The target was a DUF3093 domain-containing protein from an Actinomycetes bacterium.

Target sequence: MVIEIDENEVRINAAHIEHKYLGEVKVLDIQEMRYARGRDADPSAFLAIRFWSPRGVLVRVKDSRDSTPYWLISSKRGDELAKAIG

Starting binder: MKIIFDEDDPADRRRAARYMRRQGRILRRIAKELANKRRSSRRARRLLKKGVLLVKELQGLFGKNSERFMQYFEKLKSIAFYLGIDEFIRQ

Modelled complex:
Amino acid sequence: MVIEIDENEVRINAAHIEHKYLGEVKVLDIQEMRYARGRDADPSAFLAIRFWSPRGVLVRVKDSRDSTPYWLISSKRGDELAKAIG
Amino acid sequence: MKIIFDEDDPADRRRAARYMRRQGRILRRIAKELANKRRSSRRARRLLKKGVLLVKELQGLFGKNSERFMQYFEKLKSIAFYLGIDEFIRQ
Repeated sequence: MVIEIDENEVRINAAHIEHKYLGEVKVLDIQEMRYARGRDADPSAFLAIRFWSPRGVLVRVKDSRDSTPYWLISSKRGDELAKAIG
Repeated sequence: MKIIFDEDDPADRRRAARYMRRQGRILRRIAKELANKRRSSRRARRLLKKGVLLVKELQGLFGKNSERFMQYFEKLKSIAFYLGIDEFIRQ
């Protein structure tokens, strides 16, 4: 899984979204990620997760035309990823 | 300027393949149990949610348009329609 971030968009594999449609970015610890993947998961969310990577980032989507409430992303460098997304 | 996060590892790909096989068996069992349901219930809603989340996780690991996972997703959508639990099925 390769995450590419430039001035216009965030891209994960074939999926992409412009920064202007992204809202709050939250860095998740192991416990928060566990809940986000199961108990608290929204089935409409975009999941870019890896079961061997216990930490990650949750990025809210602020586009009323998009039924996706957030992107959930596994990352070993969640703080750096969150800063890059902005 | 482009910033790149490469989360891939060869050992992780082998783990993903084993994981996919195990989760594929679980997904098949979920679909089989749901196919025998005639109405919604707390268990049916839990199983459907589990199945949808599992399909989405596997799509994220191996590609969004994998034919195998789309077939399971369409099956889960059909079951959700018959049981009236459509809030768990979105693109």

Every structure and binding outcome here was computed rather than measured.

The first variant combined Phe5→Leu in the binder's first strand with Leu61→Tyr in its second helix. One would expect it to bind more weakly than the starting design, which remained the baseline. Neither could be placed reliably on the target, so contacts offered no explanation.

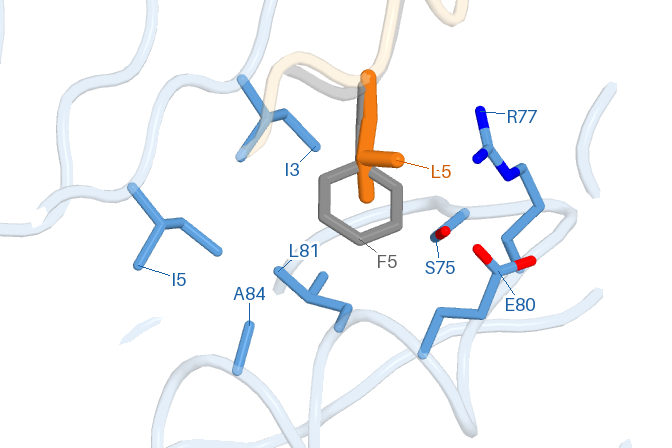
Binder mutation Phe5→Leu, with the old side chain gray, the new one orange, and target residues including Ile3, Arg77 and Leu81 blue. Dashes in these pictures mark polar contacts in a single prediction; the discussion ignores those that don't recur across predictions.

Applied to the binder's loops, Met1→Tyr and Phe88→Leu were predicted to be detrimental to binding. One position gained an aromatic ring and the other lost one, but the docking remained too uncertain to interpret.

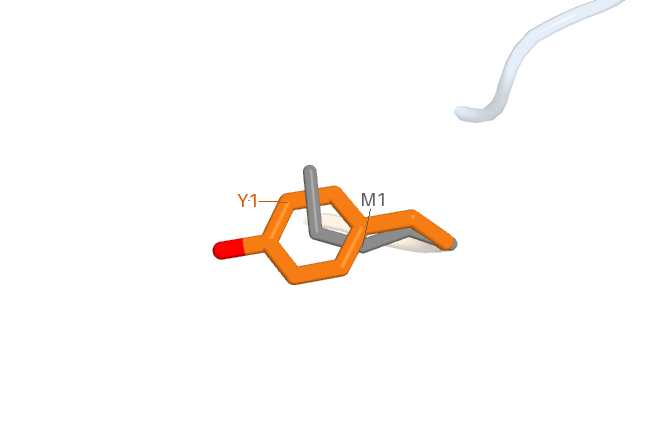
Met1→Tyr, with no target residue near enough to draw.

With Lys2→Asn in the strand and Asp6→Val just beyond it, the modelled interface bound worse. Both mutations removed a charge, though there was still no dependable pose to show whether that mattered.

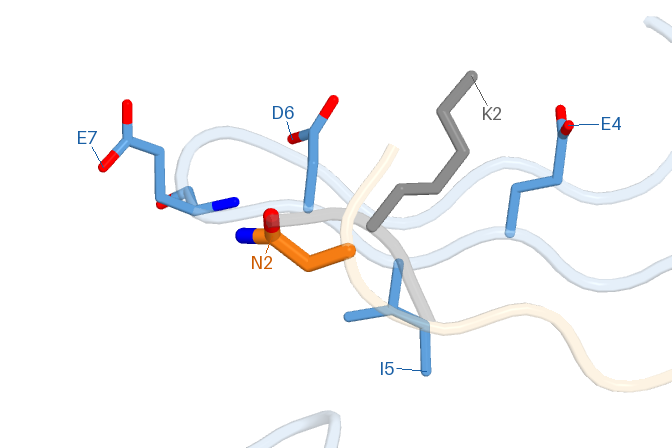
Lys2→Asn beside target Glu4, Ile5, Asp6 and Glu7.

Val52→Leu and Glu57→Arg, both in the second helix, were expected to weaken binding. The larger hydrophobic side chain and reversed charge left the binder's placement unresolved.

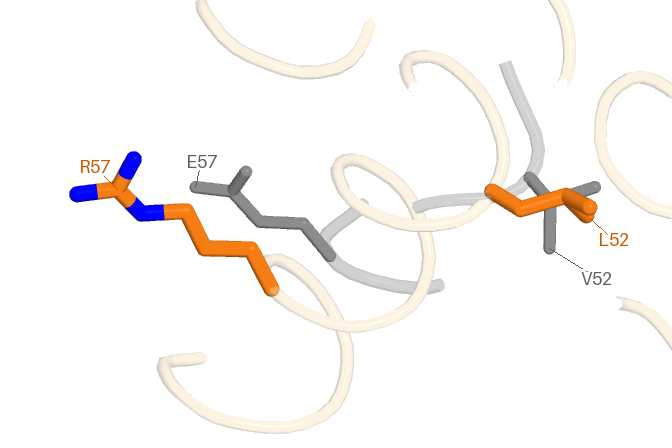
Glu57→Arg and Val52→Leu, with the old binder overlaid on the new pose and no target residue close enough to show.

Gly60→Ser, in the same helix, was predicted to benefit binding. A credible pose emerged, in which binder Ser60 hydrogen-bonded to the backbone of target Leu47 and Ile49, rested against Ala48, and bonded to Arg50 through both side chain and backbone. The hydroxyl that glycine lacked probably helped anchor the helix to this target loop. This variant became the baseline.

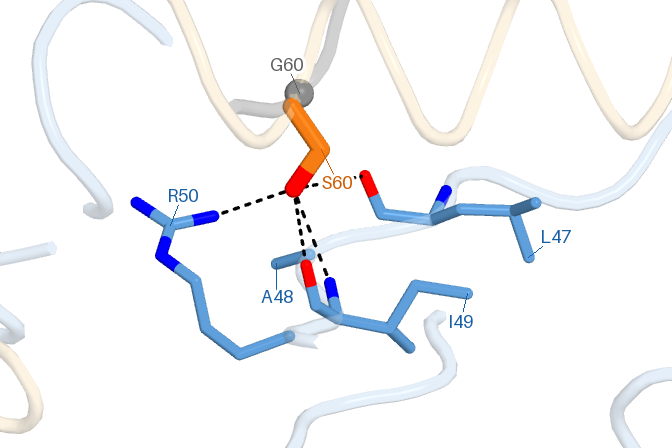
Gly60→Ser with target Leu47, Ala48, Ile49 and Arg50.

For Phe5→Gln with Phe88→Trp, the computed interface bound far better. Binder Phe5 had nestled among target Ile3, Ile5, Arg77, Glu80, Leu81 and Ala84. Glutamine kept the packing and backbone pairing with target Ile3, and added hydrogen bonds to target Ser75 and the Met1 backbone. Either ring at binder position 88 lay against target Pro43.

The strand pairing also shifted: binder Lys2 replaced binder Ile3 as the partner of target Ile5, and binder Ile4 paired with target Ile3. A polar residue at position 5 may have favored this alignment, although neither mutation was tested alone. Both were carried forward.

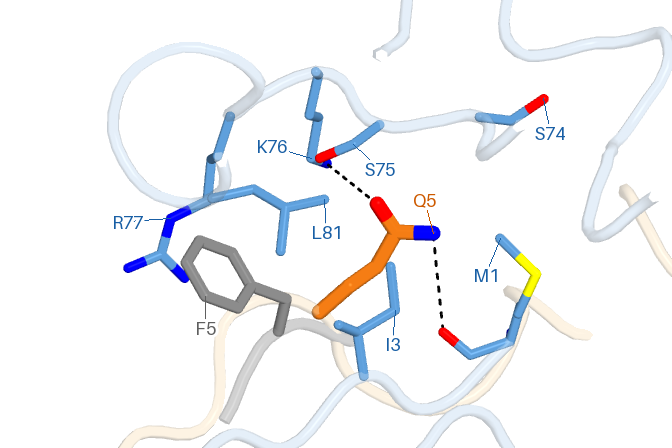
Phe5→Gln with target residues including Met1, Ile3 and Ser75.

One would expect the next variant, Lys2→Ala with Trp88→Met, to bind more tightly than that baseline. Binder Ala2 kept the backbone bond to target Ile5, which needed no long side chain. Binder Met88 exchanged packing against target Pro43 for a backbone hydrogen bond to target Ser44, while binder Val52 picked up Pro43. The mutations' contributions could not be separated, and both joined the baseline.

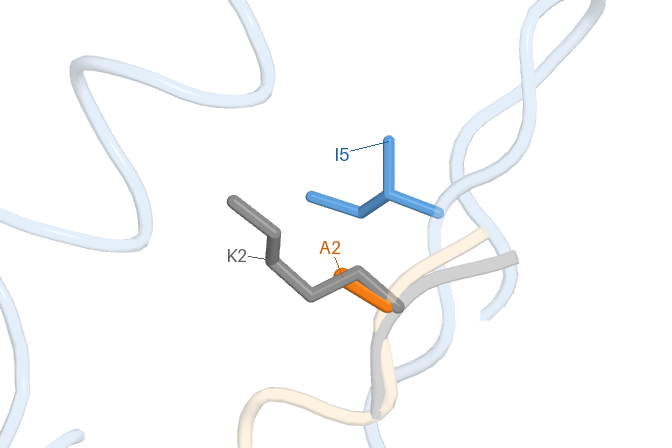
Lys2→Ala beside target Ile5.

Ala16→Lys in the first helix and Gln91→Asn at the C-terminus were predicted to hurt binding. Binder Ala16 had only grazed target Phe51 and Trp52, whereas lysine leaned on Trp52. The shorter amide at binder position 91 bonded to target Ser67 and Thr68 instead of the Ser44 backbone. Meanwhile, binder Ile4 slid from target Ile3 and Ile5 toward Arg77 and Glu80, a loss of hydrophobic packing that may have outweighed the gains.

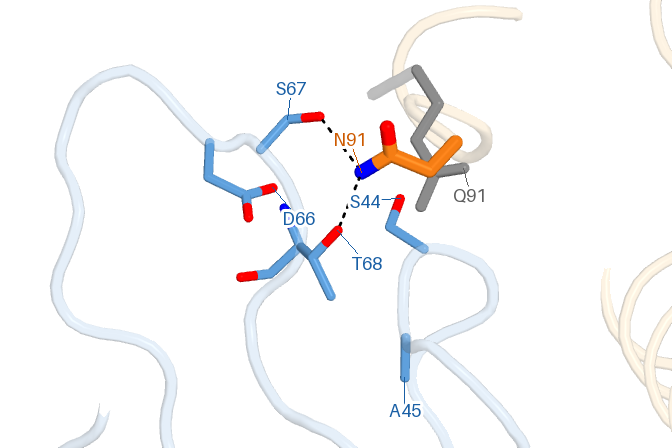
Gln91→Asn with target residues including Ser44, Ser67 and Thr68.

With Arg90→Lys in the binder's tail, the modelled interface bound about as well as before. Lysine preserved the positive charge and the backbone bond to target Ser44 but lost the contacts with target Ser67, suggesting that those added little. The baseline kept arginine.

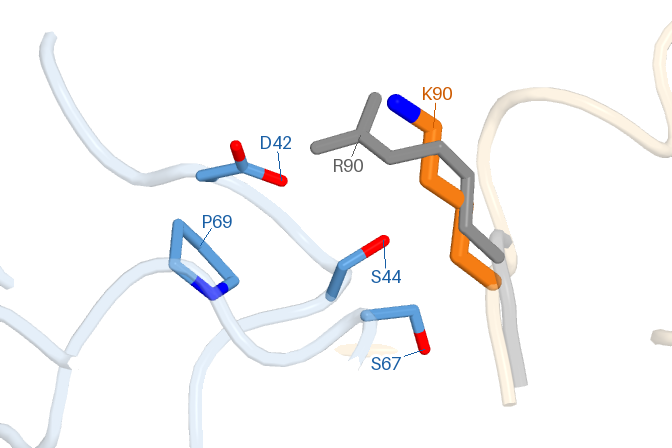
Arg90→Lys with target Asp42, Ser44, Ser67 and Pro69.

Asp6→Asn, just past the binder's strand, was expected to make binding far weaker. Aspartate had paired backbone to backbone with target Met1, while asparagine merely brushed target Met1 and Val2. Binder Ala2 and Ile4 lost their strand pairing, and binder Ile3 again partnered target Ile5. Aspartate may have helped hold the strand in register, though the contacts did not show how its charge contributed.

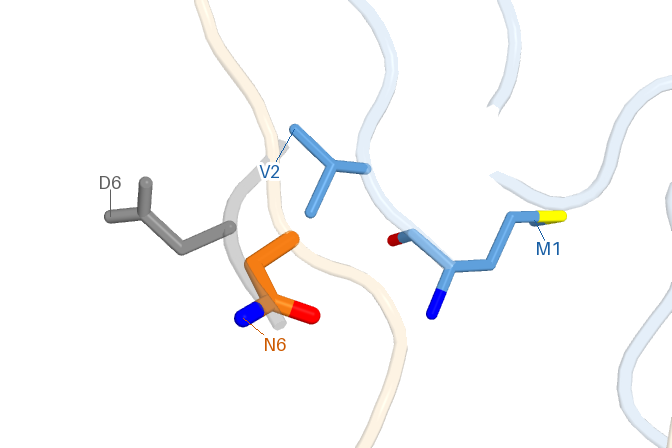
Asp6→Asn beside target Met1 and Val2.

Together, Ala2→Arg and Met88→Trp were predicted to be detrimental. Arginine retained the backbone bond to target Ile5, and tryptophan touched target Pro43 while keeping the bond to Ser44. However, binder Met1 left target Asp6, and binder Arg90 lost its backbone bonds to target Ser44 and Ser67. The added bulk may have unsettled these neighbors.

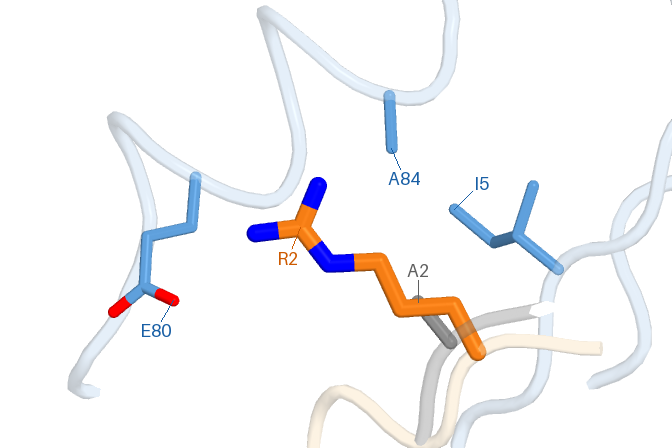
Ala2→Arg with target Ile5, Glu80 and Ala84.

For Asp12→Met in the first helix with Leu61→Met in the second, the computed interface bound far worse. Binder position 12 still touched target Trp52 but lost its hydrogen bond to it. Binder Leu61 had sat against target Arg50, Phe51 and Trp52, whereas methionine contacted Ile49, Arg50 and Phe51. Either mutation could have loosened the hold on Trp52.

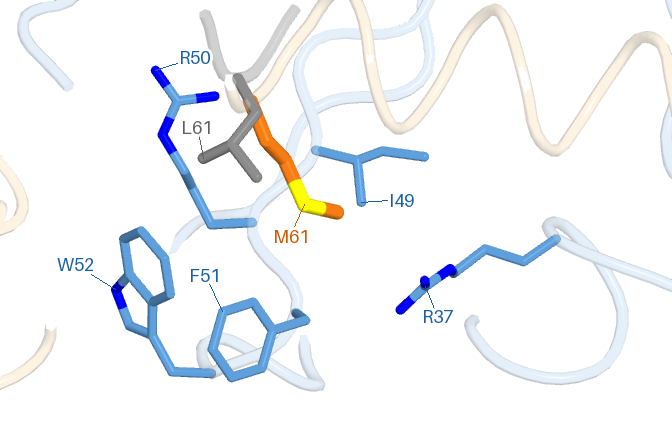
Leu61→Met in the double mutant, with target Arg37 and Ile49 through Trp52.

One would expect Leu61→Met alone to bind far more weakly than the baseline. Contact with target Trp52 again gave way to Ile49, and binder Ile4 again slipped off target Ile3 and Ile5. This mutation therefore sufficed for a large predicted loss, leaving the effect of Asp12→Met unknown. Branched leucine probably fitted the aromatic patch better than flexible methionine.

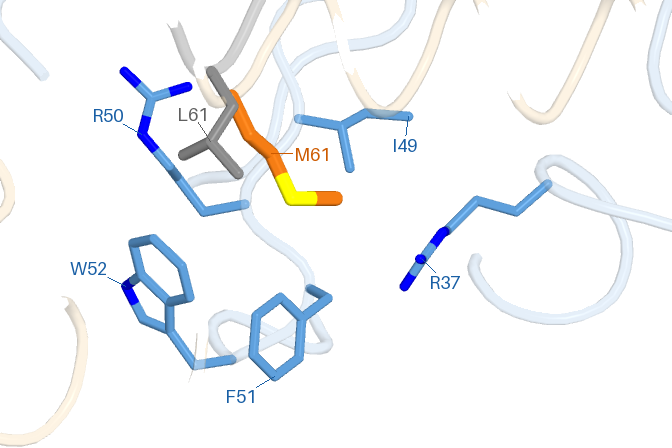
Leu61→Met alone, with target Arg37 and Ile49 through Trp52.

Applied to the strand, Ile3→Arg and Gln5→Phe were predicted to be strongly detrimental. Binder Ile3 had made little contact, while arginine formed a salt bridge with target Glu80 but approached the like-charged Arg77. Phenylalanine regained its packing on the target helix at the cost of glutamine's bonds to target Ser74 and Ser75. The strand also reverted to its earlier pairing, which may have mattered more than the added contacts.

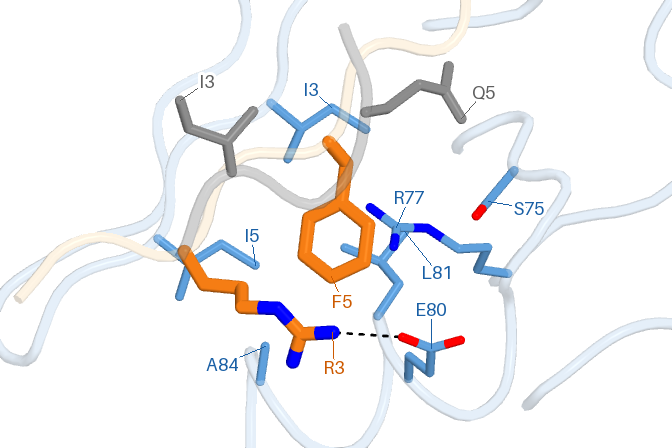
Gln5→Phe and Ile3→Arg with target residues including Ile3, Arg77 and Glu80.

With Tyr19→Trp in the first helix and Met88→Trp in the tail, the modelled interface bound far worse. Either ring at binder position 19 met target Phe51, while Trp88 traded the bond to target Ser44 for contact with Pro43. Binder Ile4 also lost its packing on target Ile3 and Ile5. These changes did not clearly explain so large a drop.

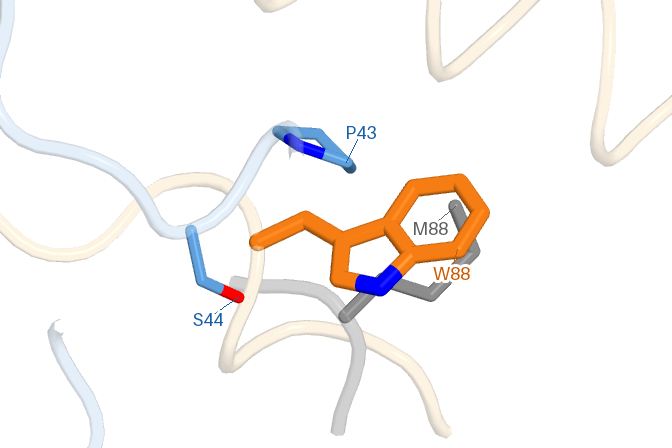
Met88→Trp near target Pro43 and Ser44, with the old binder overlaid on the new pose.

Gln5→His and Asp8→Asn were expected to weaken binding greatly. Histidine rested on target Val2, without glutamine's bonds to target Ile3, Ser74 and Ser75. In the following binder loop, Asp8 had formed a salt bridge with target Arg50, touched Trp52 and bonded to the Met1 backbone. Neutral asparagine scarcely reached Arg50 or Trp52. Either set of lost polar contacts could have been responsible.

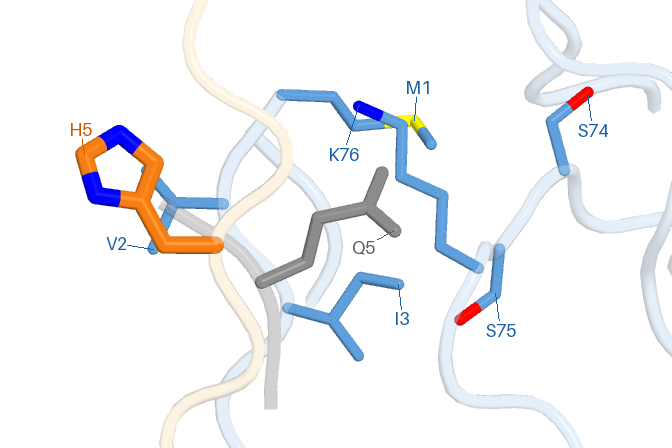
Gln5→His with target residues including Val2, Ile3, Ser74 and Ser75.

In the second helix, Lys56→Gln and Ser60→Ala were predicted to be very harmful to binding. Binder Lys56 had hydrogen-bonded to the backbone of target Pro43 and Ala45 and lain against Leu47, while binder Ser60 had bonded to target Ile49 and Arg50. Without the amine and hydroxyl, no reliable pose remained, suggesting that at least one helped anchor the helix.

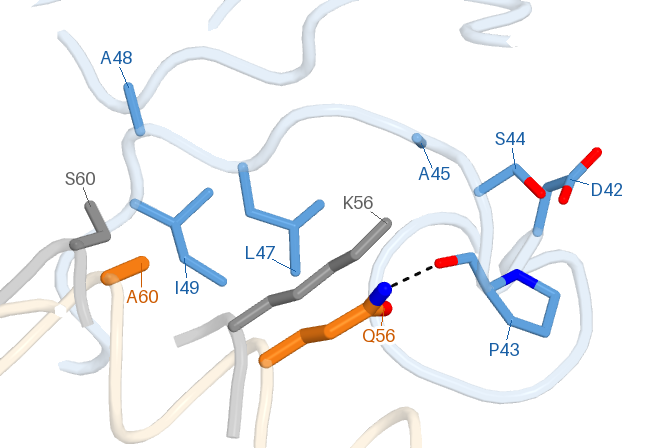
Lys56→Gln and Ser60→Ala with target residues including Pro43, Ala45, Leu47 and Ile49.

For Ala16→Leu with Leu61→Gln, computed binding was far worse, and the binder could no longer be placed with confidence. Both original residues had faced target Phe51 and Trp52, alanine only lightly. Leucine may have crowded that patch, or polar glutamine may have suited it poorly.

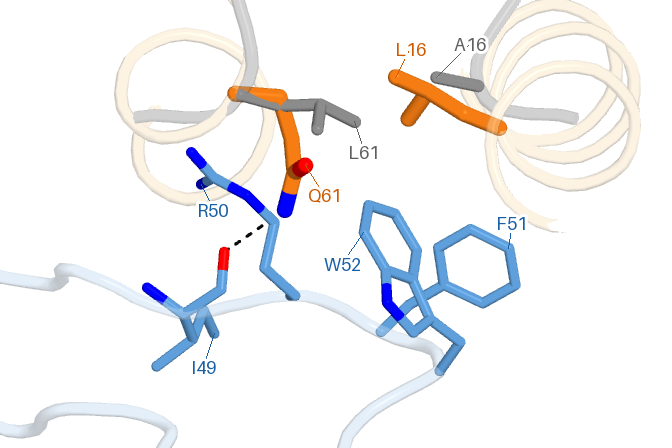
Leu61→Gln and Ala16→Leu with target Ile49, Arg50, Phe51 and Trp52.

The best design overall carried Lys2→Ala, Phe5→Gln, Gly60→Ser and Phe88→Met. It had a confidently modelled interface and was predicted to bind far better than the starting binder.

Final binder: MAIIQDEDDPADRRRAARYMRRQGRILRRIAKELANKRRSSRRARRLLKKGVLLVKELQSLFGKNSERFMQYFEKLKSIAFYLGIDEMIRQ

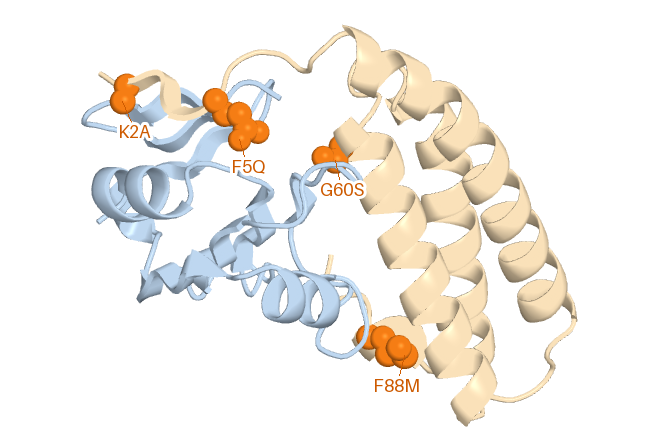
The final complex, with the target pale blue, the binder pale orange, and side chains that differ from the start as orange spheres.

The predictions favored a binder strand paired with target Met1, Ile3 and Ile5. The preferred version had a small Ala2, a hydrophobic Ile4, a Gln5 bonding to target Ser74 and Ser75, and an acidic Asp6 just beyond. Along the target's long loop, they favored hydrogen-bond donors at binder Lys56 and Ser60, and a branched hydrophobic Leu61 against target Phe51 and Trp52. Binder Asp8 and Asp12 supplied acidic partners for target Arg50 and Trp52, and the tail around Met88 held target Ser44, though those three positions were only mutated alongside others.

The clearest things to avoid were asparagine at binder position 6 and methionine at 61, each a conservative change with a large predicted cost. Paired mutations also argued against an aromatic ring at position 5, and against stripping the amine and hydroxyl from 56 and 60. Extra contacts were no predicted advantage when the strand lost its register or binder Ile4 lost its hydrophobic partners.